The binding site on this putative MazF endoribonuclease from Actinomycetes poses a problem of mixed chemistry. Prolines, valines and other nonpolar side chains lie among acidic loops and a helix bearing both charges, so a binder has to cover greasy surface while accommodating the polar groups beside it.

The target sequence is: MNRGELWTVTGGVYAAKPRPAIIIQDDLFAETDSVVVIPLTTTVTDTPISRVAVPNDETTKITEPSFAMIDKITTVRRSNLGARIGRAPTALLADIERSLMVFLGLAR

The starting binder is a nanobody: EVQLVESGGGLVQAGGSLRLSCAASGFTVSDYYMGWYRQAPGKQRVVVASIFEYGGLSYSNSVKGRFTISRDNAKNTVYLQMNSLKPEDTAVYYCAKLRGGSYLTPEDYYAYWGQGTQVTVSS

Computed backbone of the complex, before any changes:
């Protein structure tokens, strides 16, 4: 379970509908019982500062174009990560990082 | 001021083709994630095709192999070439500027939509 991998998330708030999520936690912290993820949605919104586009391609391997929900960054138990789907390309991870810094007030 | 003006919609027979255009002003299209979306009657608006600032492309599975998104940076315009049209493609098509750029201005944080162009595919 490495930074930039897309996994299915089950249990907790996602028990009714498993969702893809991107692991954003640094690999140096692999010993934690939970891992920090950003869940995906296919839902389009009109106010998407909190949304980063995720392509459906041979690298991500998601079935439909989606959005990373920056404002829904959360922790999940590692036992609730189901299957690895694919990987976020480097440009996508950079965009997510920029969006997180802005959203959290860390961009100076 | 950000503006997006869609054109190229219309009525076409199944199997036909259309080319949608999205002329942009107030920003440079190659600096942003740009996309075409559609909304059929009684349905949610969904992504059809996207072009990322770095040049990556994304397509809904329902249009892969039939539709092609592209941009012309000299004309500041994004296109959707729609081939092998089906009645299921009938919808209002919207161009959108989504987030991107340097994040130095509030406009980089918001989505902007065109007014939409109707595509109707008859059998």

Numbering runs sequentially along each chain, not by an antibody scheme. All structures and binding effects here are computed, and would need experiments to confirm them.

## Trial 1: Y32F/P106L

The binder edits Y32F/P106L, in CDR1 and CDR3, are predicted to weaken binding. Position 32 makes no lasting contact with either ring. Leu106 only grazes target Val102, while binder Tyr103 loses its packing on that valine. This may be a poor exchange, though neither edit is tested alone. The starting sequence remains the working design.

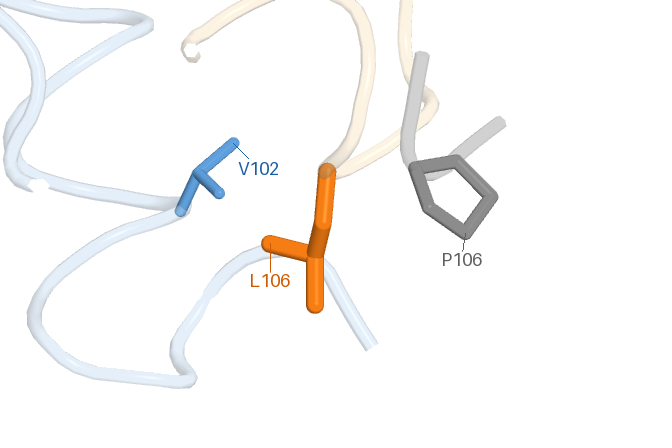
P106L beside target Val102, with the old side chain in gray, the new one in orange and the target in blue. The close-ups each come from a single predicted structure, whose polar contacts are dashed; the description keeps to bonds found in a majority of the models.

## Trial 2: F52W/Y110L

Following F52W/Y110L, the complex is predicted to be far less stable. In the working design, CDR2 Phe52 rests against target Ala53 and Pro55, and CDR3 Tyr110 brushes target Pro48. The variant cannot be placed reliably, so its contacts are unknown. Tryptophan may fit that small nonpolar patch poorly, but Y110L could also contribute.

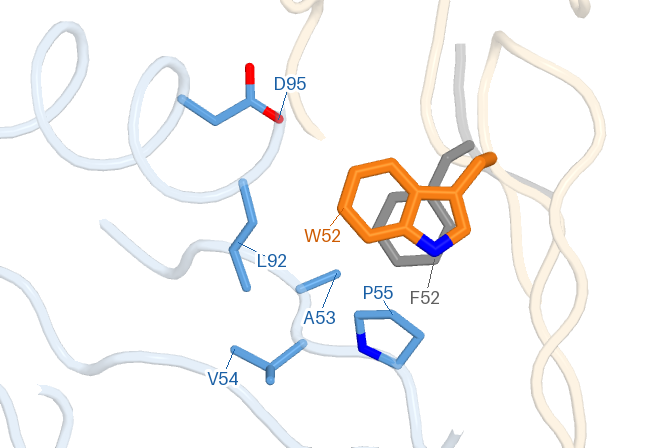
F52W with target Ala53, Val54, Pro55, Leu92 and Asp95.

## Trial 3: Y59M/Y103D

Applied to the working design, Y59M/Y103D is expected to disfavor binding. CDR2 position 59 bonds to target Asn56 through its backbone, and methionine keeps that hydrogen bond. In CDR3, Tyr103 lies against target Arg98 and Val102, whereas the short, charged Asp103 holds neither. Binder Leu104 picks up contact with that arginine, perhaps too little to compensate.

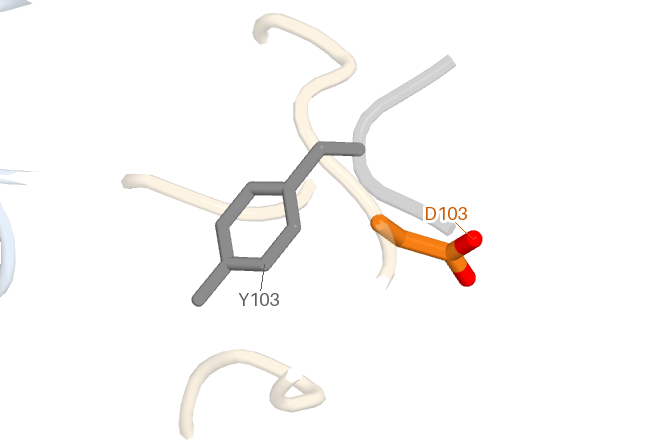
Y103D, with the old binder laid onto the new pose and no target residue close enough to draw.

## Trial 4: G56S

The predicted effect of G56S on binding, judged against the working design, is an improvement. Glycine at this CDR2 position has no side chain and no steady contact, while serine reaches target Pro55. It probably helps by extending the coverage that binder Phe52 and Ser58 already give that ring. G56S is carried forward.

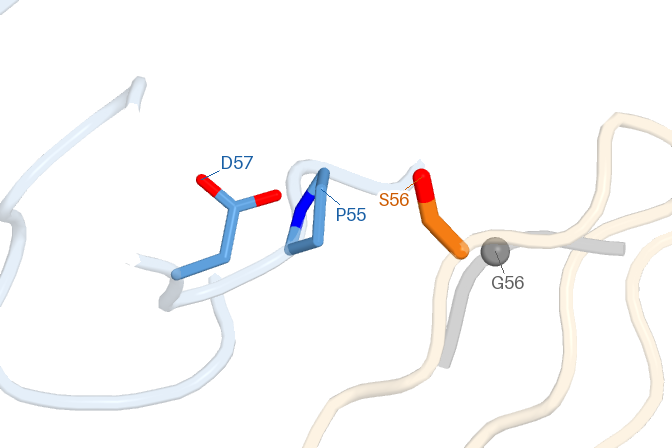
G56S with target Pro55 and Asp57.

## Trial 5: G101D/Y109V

According to the prediction, the G101D/Y109V variant binds far worse than the working design. Both edits fall in CDR3, where the Gly101 backbone hydrogen-bonds to target Arg98 and Tyr109 covers target Ile49 and Val102. No trustworthy pose emerges for the variant. Valine may be too short to replace the ring, or the loop may need glycine's flexibility.

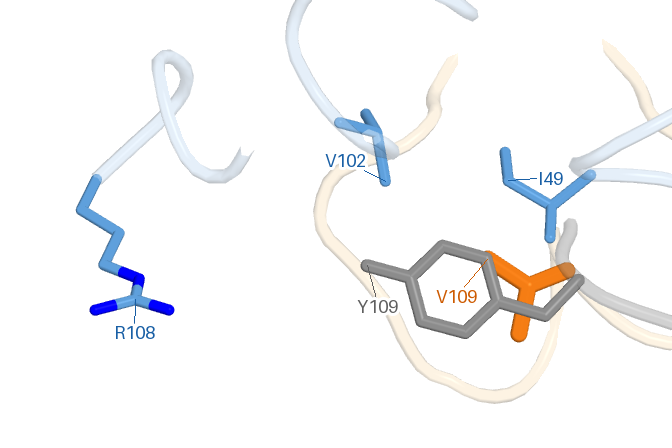
Y109V with target Ile49, Val102 and Arg108.

## Trial 6: R99K

As far as predicted binding goes, R99K is about neutral. In the working design, CDR3 Arg99 leans on target Ile49 and hydrogen-bonds to target Ser99. Lysine only skims target Pro48, Arg51, Val52 and Ser99. A long, positive side chain may matter more here than the exact contacts. The working design keeps arginine.

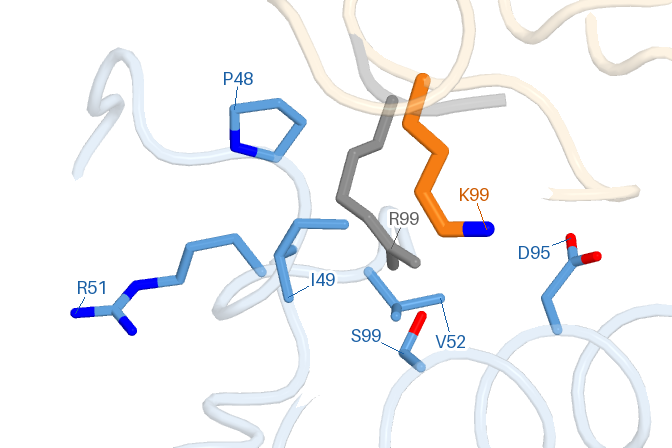
R99K with target Pro48, Ile49, Arg51, Val52, Asp95 and Ser99.

## Trial 7: E107R

The charge reversal E107R in the binder's CDR3 is predicted to strengthen binding. Neither side chain touches the target steadily. Elsewhere, binder Ala111 gains packing on target Asp46, and binder Tyr103 leaves target Arg98 and Val102. These contacts do not explain the gain, although longer-range attraction to the site's acidic residues is possible. E107R joins the working design.

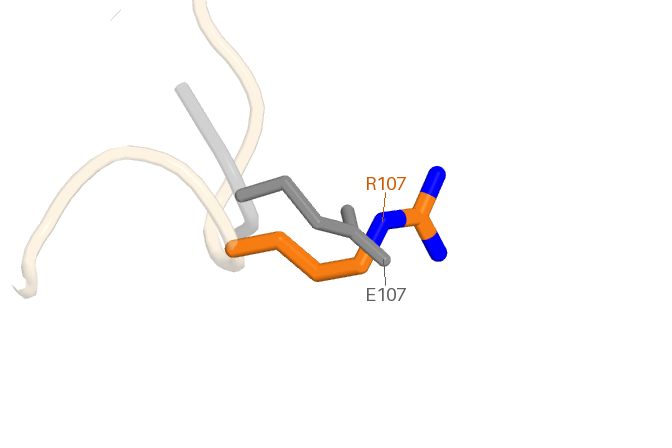
E107R, with no target residue near enough to draw.

## Trial 8: Y110F

Following Y110F, the modelled complex is less stable. CDR3 Tyr110 now sits against target Thr47, while phenylalanine, lacking the hydroxyl, makes only glancing contact with target Asp46 and Pro48. Binder Phe52 also loses target Val54. The looser packing seems to outweigh a new hydrogen bond from binder Arg99 to the backbone of target Pro48, and the edit is not kept.

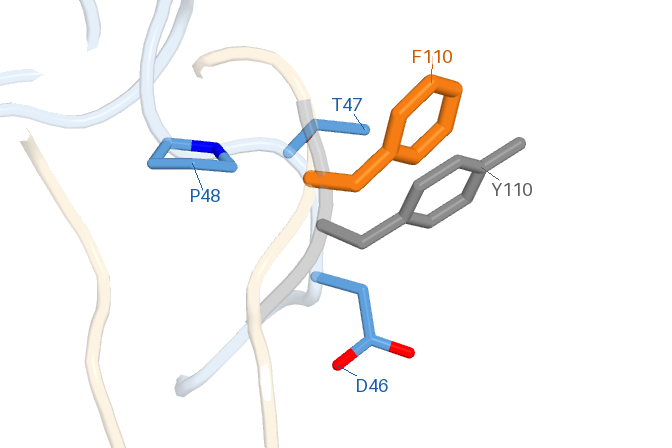
Y110F with target Asp46, Thr47 and Pro48.

## Trial 9: P106L/Y109L

Made in the working design, P106L/Y109L is predicted to disfavor binding. CDR3 position 106 has no steady contact either way. Binder Tyr109 packs against target Thr47 and Ile49, but leucine merely brushes target Pro48 and Ile49. Other contacts shift in both directions. As in trial 5, a smaller side chain may cover this loop too thinly, though both trials include a second edit.

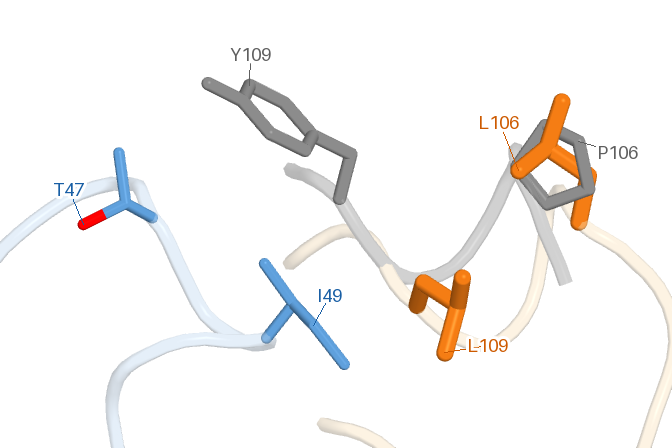
Y109L and P106L with target Thr47 and Ile49.

## Trial 10: E53Y/A111T

Judged against the working design, the computed effect of E53Y/A111T on binding is an improvement. CDR2 Glu53 holds a negative charge near target Asp95, whereas neutral Tyr53 packs against that aspartate and hydrogen-bonds to it. Binder Tyr33 gains a bond to it too, and binder Tyr54 settles onto target Pro89 and Leu92.

In CDR3, Thr111 gives up alanine's backbone hydrogen bond with target Asp46 and its packing on target Asp46 and Pro48. Relief of charge repulsion is therefore the likelier explanation, though the edits are not separated. Both are carried forward.

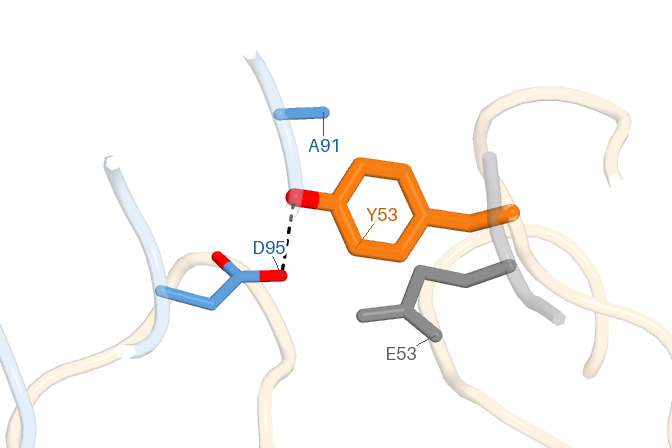
E53Y with target Ala91 and Asp95.

## Trial 11: Y33T/Y110F

The Y33T/Y110F variant is predicted to bind better than the working design. CDR1 Tyr33 contacts target Ala53 and hydrogen-bonds to target Asp95, and threonine does neither. Binder position 110 lies against target Pro48 with either ring, so the contacts leave the gain unexplained. Y110F alone is unfavorable in trial 8, but the surrounding sequence has since changed, and Y33T cannot simply take the credit. Both edits enter the working design.

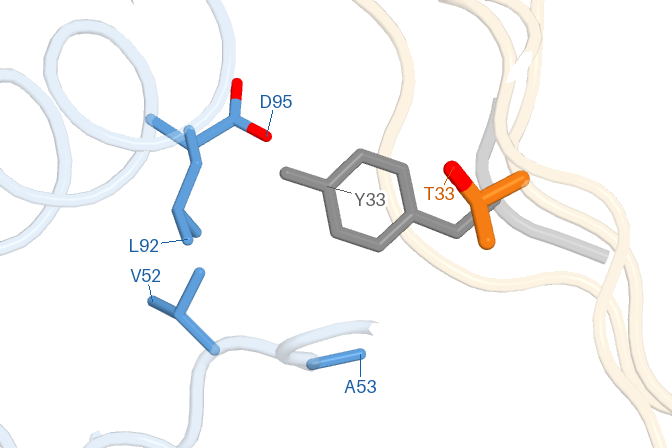
Y33T with target Val52, Ala53, Leu92 and Asp95.

## Trial 12: F52L/S58E

For predicted binding, F52L/S58E is strongly detrimental. Before these CDR2 edits, Phe52 covers target Ala53 and Pro55, while binder Ser58 touches that proline and hydrogen-bonds to both the backbone and side chain of target Asn56. The variant has no dependable placement. Glutamate is longer than serine and lacks its hydrogen-bond donor, so it may break this close fit, and losing the aromatic ring may add to the cost.

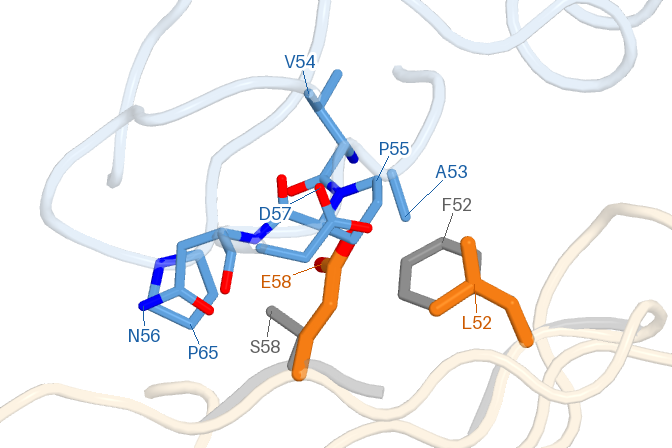
S58E and F52L, laid onto the earlier design's pose, with target Ala53, Val54, Pro55, Asn56, Asp57 and Pro65.

## Trial 13: F52L/S56V

The CDR2 pair F52L/S56V is expected to weaken binding greatly. Leu52 still meets target Ala53 and Pro55, and Val56 still meets the proline. However, binder Ser56 by now hydrogen-bonds to target Asp57, which valine's side chain cannot do. Among other shifts, binder Tyr54 loses target Pro89. The missing hydroxyl, a poorer fit by leucine, or both could be responsible.

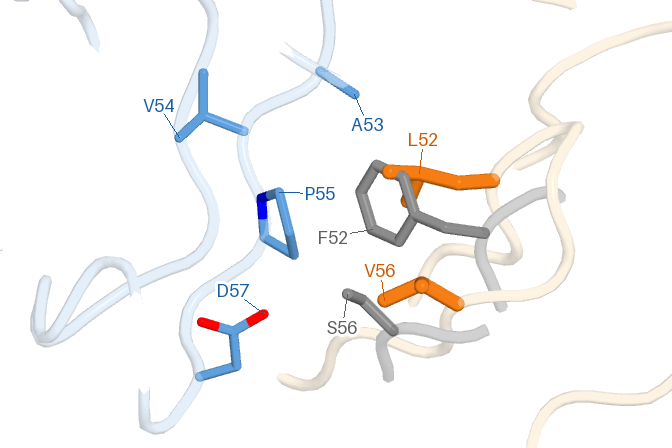
F52L and S56V with target Ala53, Val54, Pro55 and Asp57.

## Trial 14: Y59N/G101Y

After Y59N/G101Y, the complex is computed to be far less stable. Both binder positions keep their backbone hydrogen bonds, 59 to target Asn56 and 101 to target Arg98. Binder Tyr54 loses target Pro89, which hardly explains so large a drop. Replacing glycine might strain CDR3, or Tyr59 might help support CDR2.

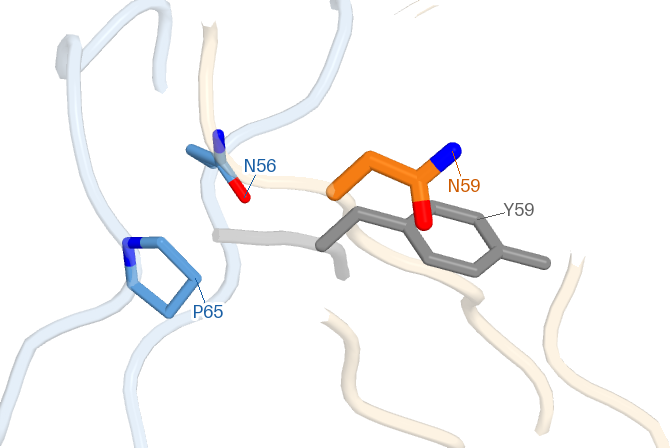
Y59N with target Asn56 and Pro65.

## Trial 15: S58E/L104K

Applied to the working design, S58E/L104K strongly disfavors binding in the prediction. It replaces the CDR2 serine that bonds to target Asn56 and the CDR3 leucine that rests on target Arg98, and the resulting pose is too uncertain to read. Each edit could bring like charges together, with glutamate near target Asp57 and lysine near the arginine.

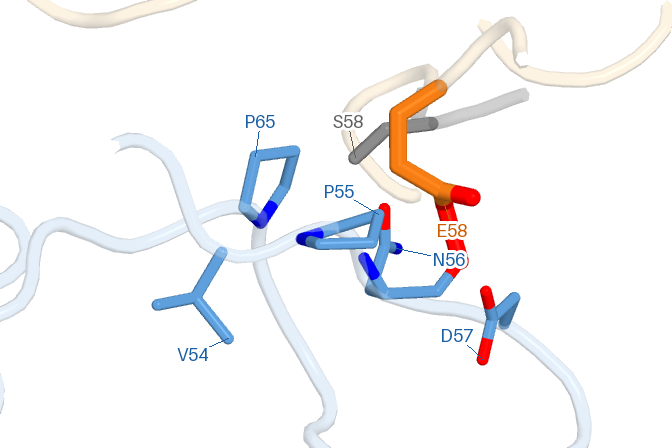
S58E with target Val54, Pro55, Asn56, Asp57 and Pro65.

## Trial 16: S56D

The effect of S56D, judged against the working design, is a reduction in predicted binding. Aspartate preserves this CDR2 position's packing on target Pro55, but trades serine's hydrogen bond to target Asp57 for a negative charge beside it. Repulsion is the likely cause, and serine stays.

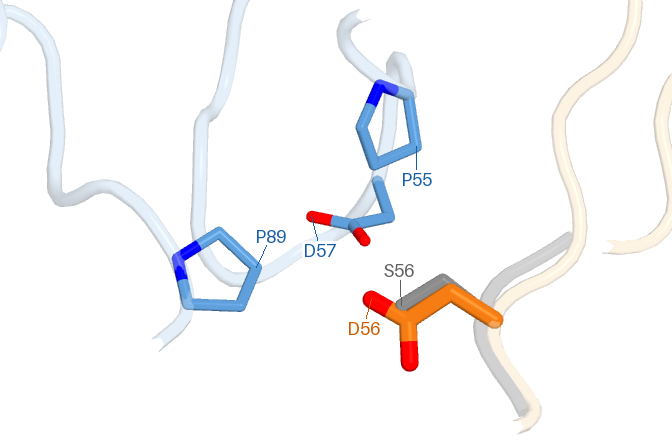
S56D with target Pro55, Asp57 and Pro89.

## The final design

The best design comes from trial 11 and carries Y33T/E53Y/G56S/E107R/Y110F/A111T. It is predicted to bind far better than the starting nanobody, and its interface is modelled with confidence.

Its sequence is: EVQLVESGGGLVQAGGSLRLSCAASGFTVSDYTMGWYRQAPGKQRVVVASIFYYGSLSYSNSVKGRFTISRDNAKNTVYLQMNSLKPEDTAVYYCAKLRGGSYLTPRDYFTYWGQGTQVTVSS

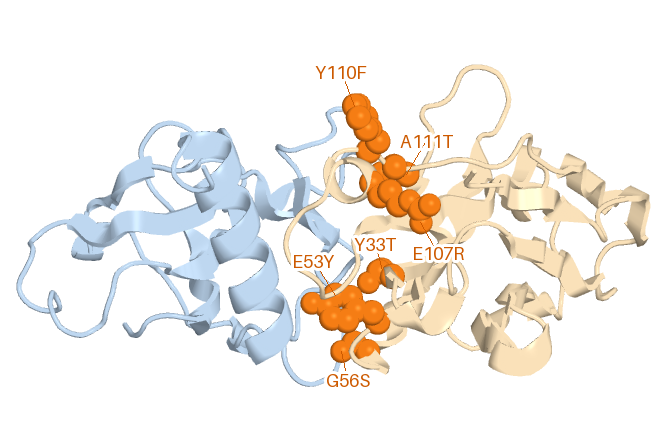
The whole final complex, with the target in pale blue, the binder in pale orange and the side chains that differ from the start as orange spheres.

## What this target wants

The predictions favor a closely fitted CDR2, with Phe52 over target Ala53 and Pro55, and small hydroxyl side chains at binder positions 56 and 58 bonding to target Asp57 and Asn56, respectively. Opposite target Asp95, they favor the design with a neutral hydrogen-bond donor, tyrosine, at binder position 53. The framework adds contacts that no edit tests: Tyr37 and Val47 cover target Phe67, and Asn61 bonds to target Thr63 and Glu64.

In CDR3, the favored designs keep Gly101, a nonpolar Leu104 and an aromatic Tyr109 over target Ile49, although this evidence comes from paired edits. Binder position 99 accepts arginine or lysine, and position 107 does better with arginine than glutamate despite making no steady contact.

The predictions argue against acidic side chains near target Asp57 or Asp95, and against variants that resize binder Phe52 or shrink binder Tyr109. They point to a binder that lays rings on the nonpolar patches and offers hydroxyls to the polar groups around them.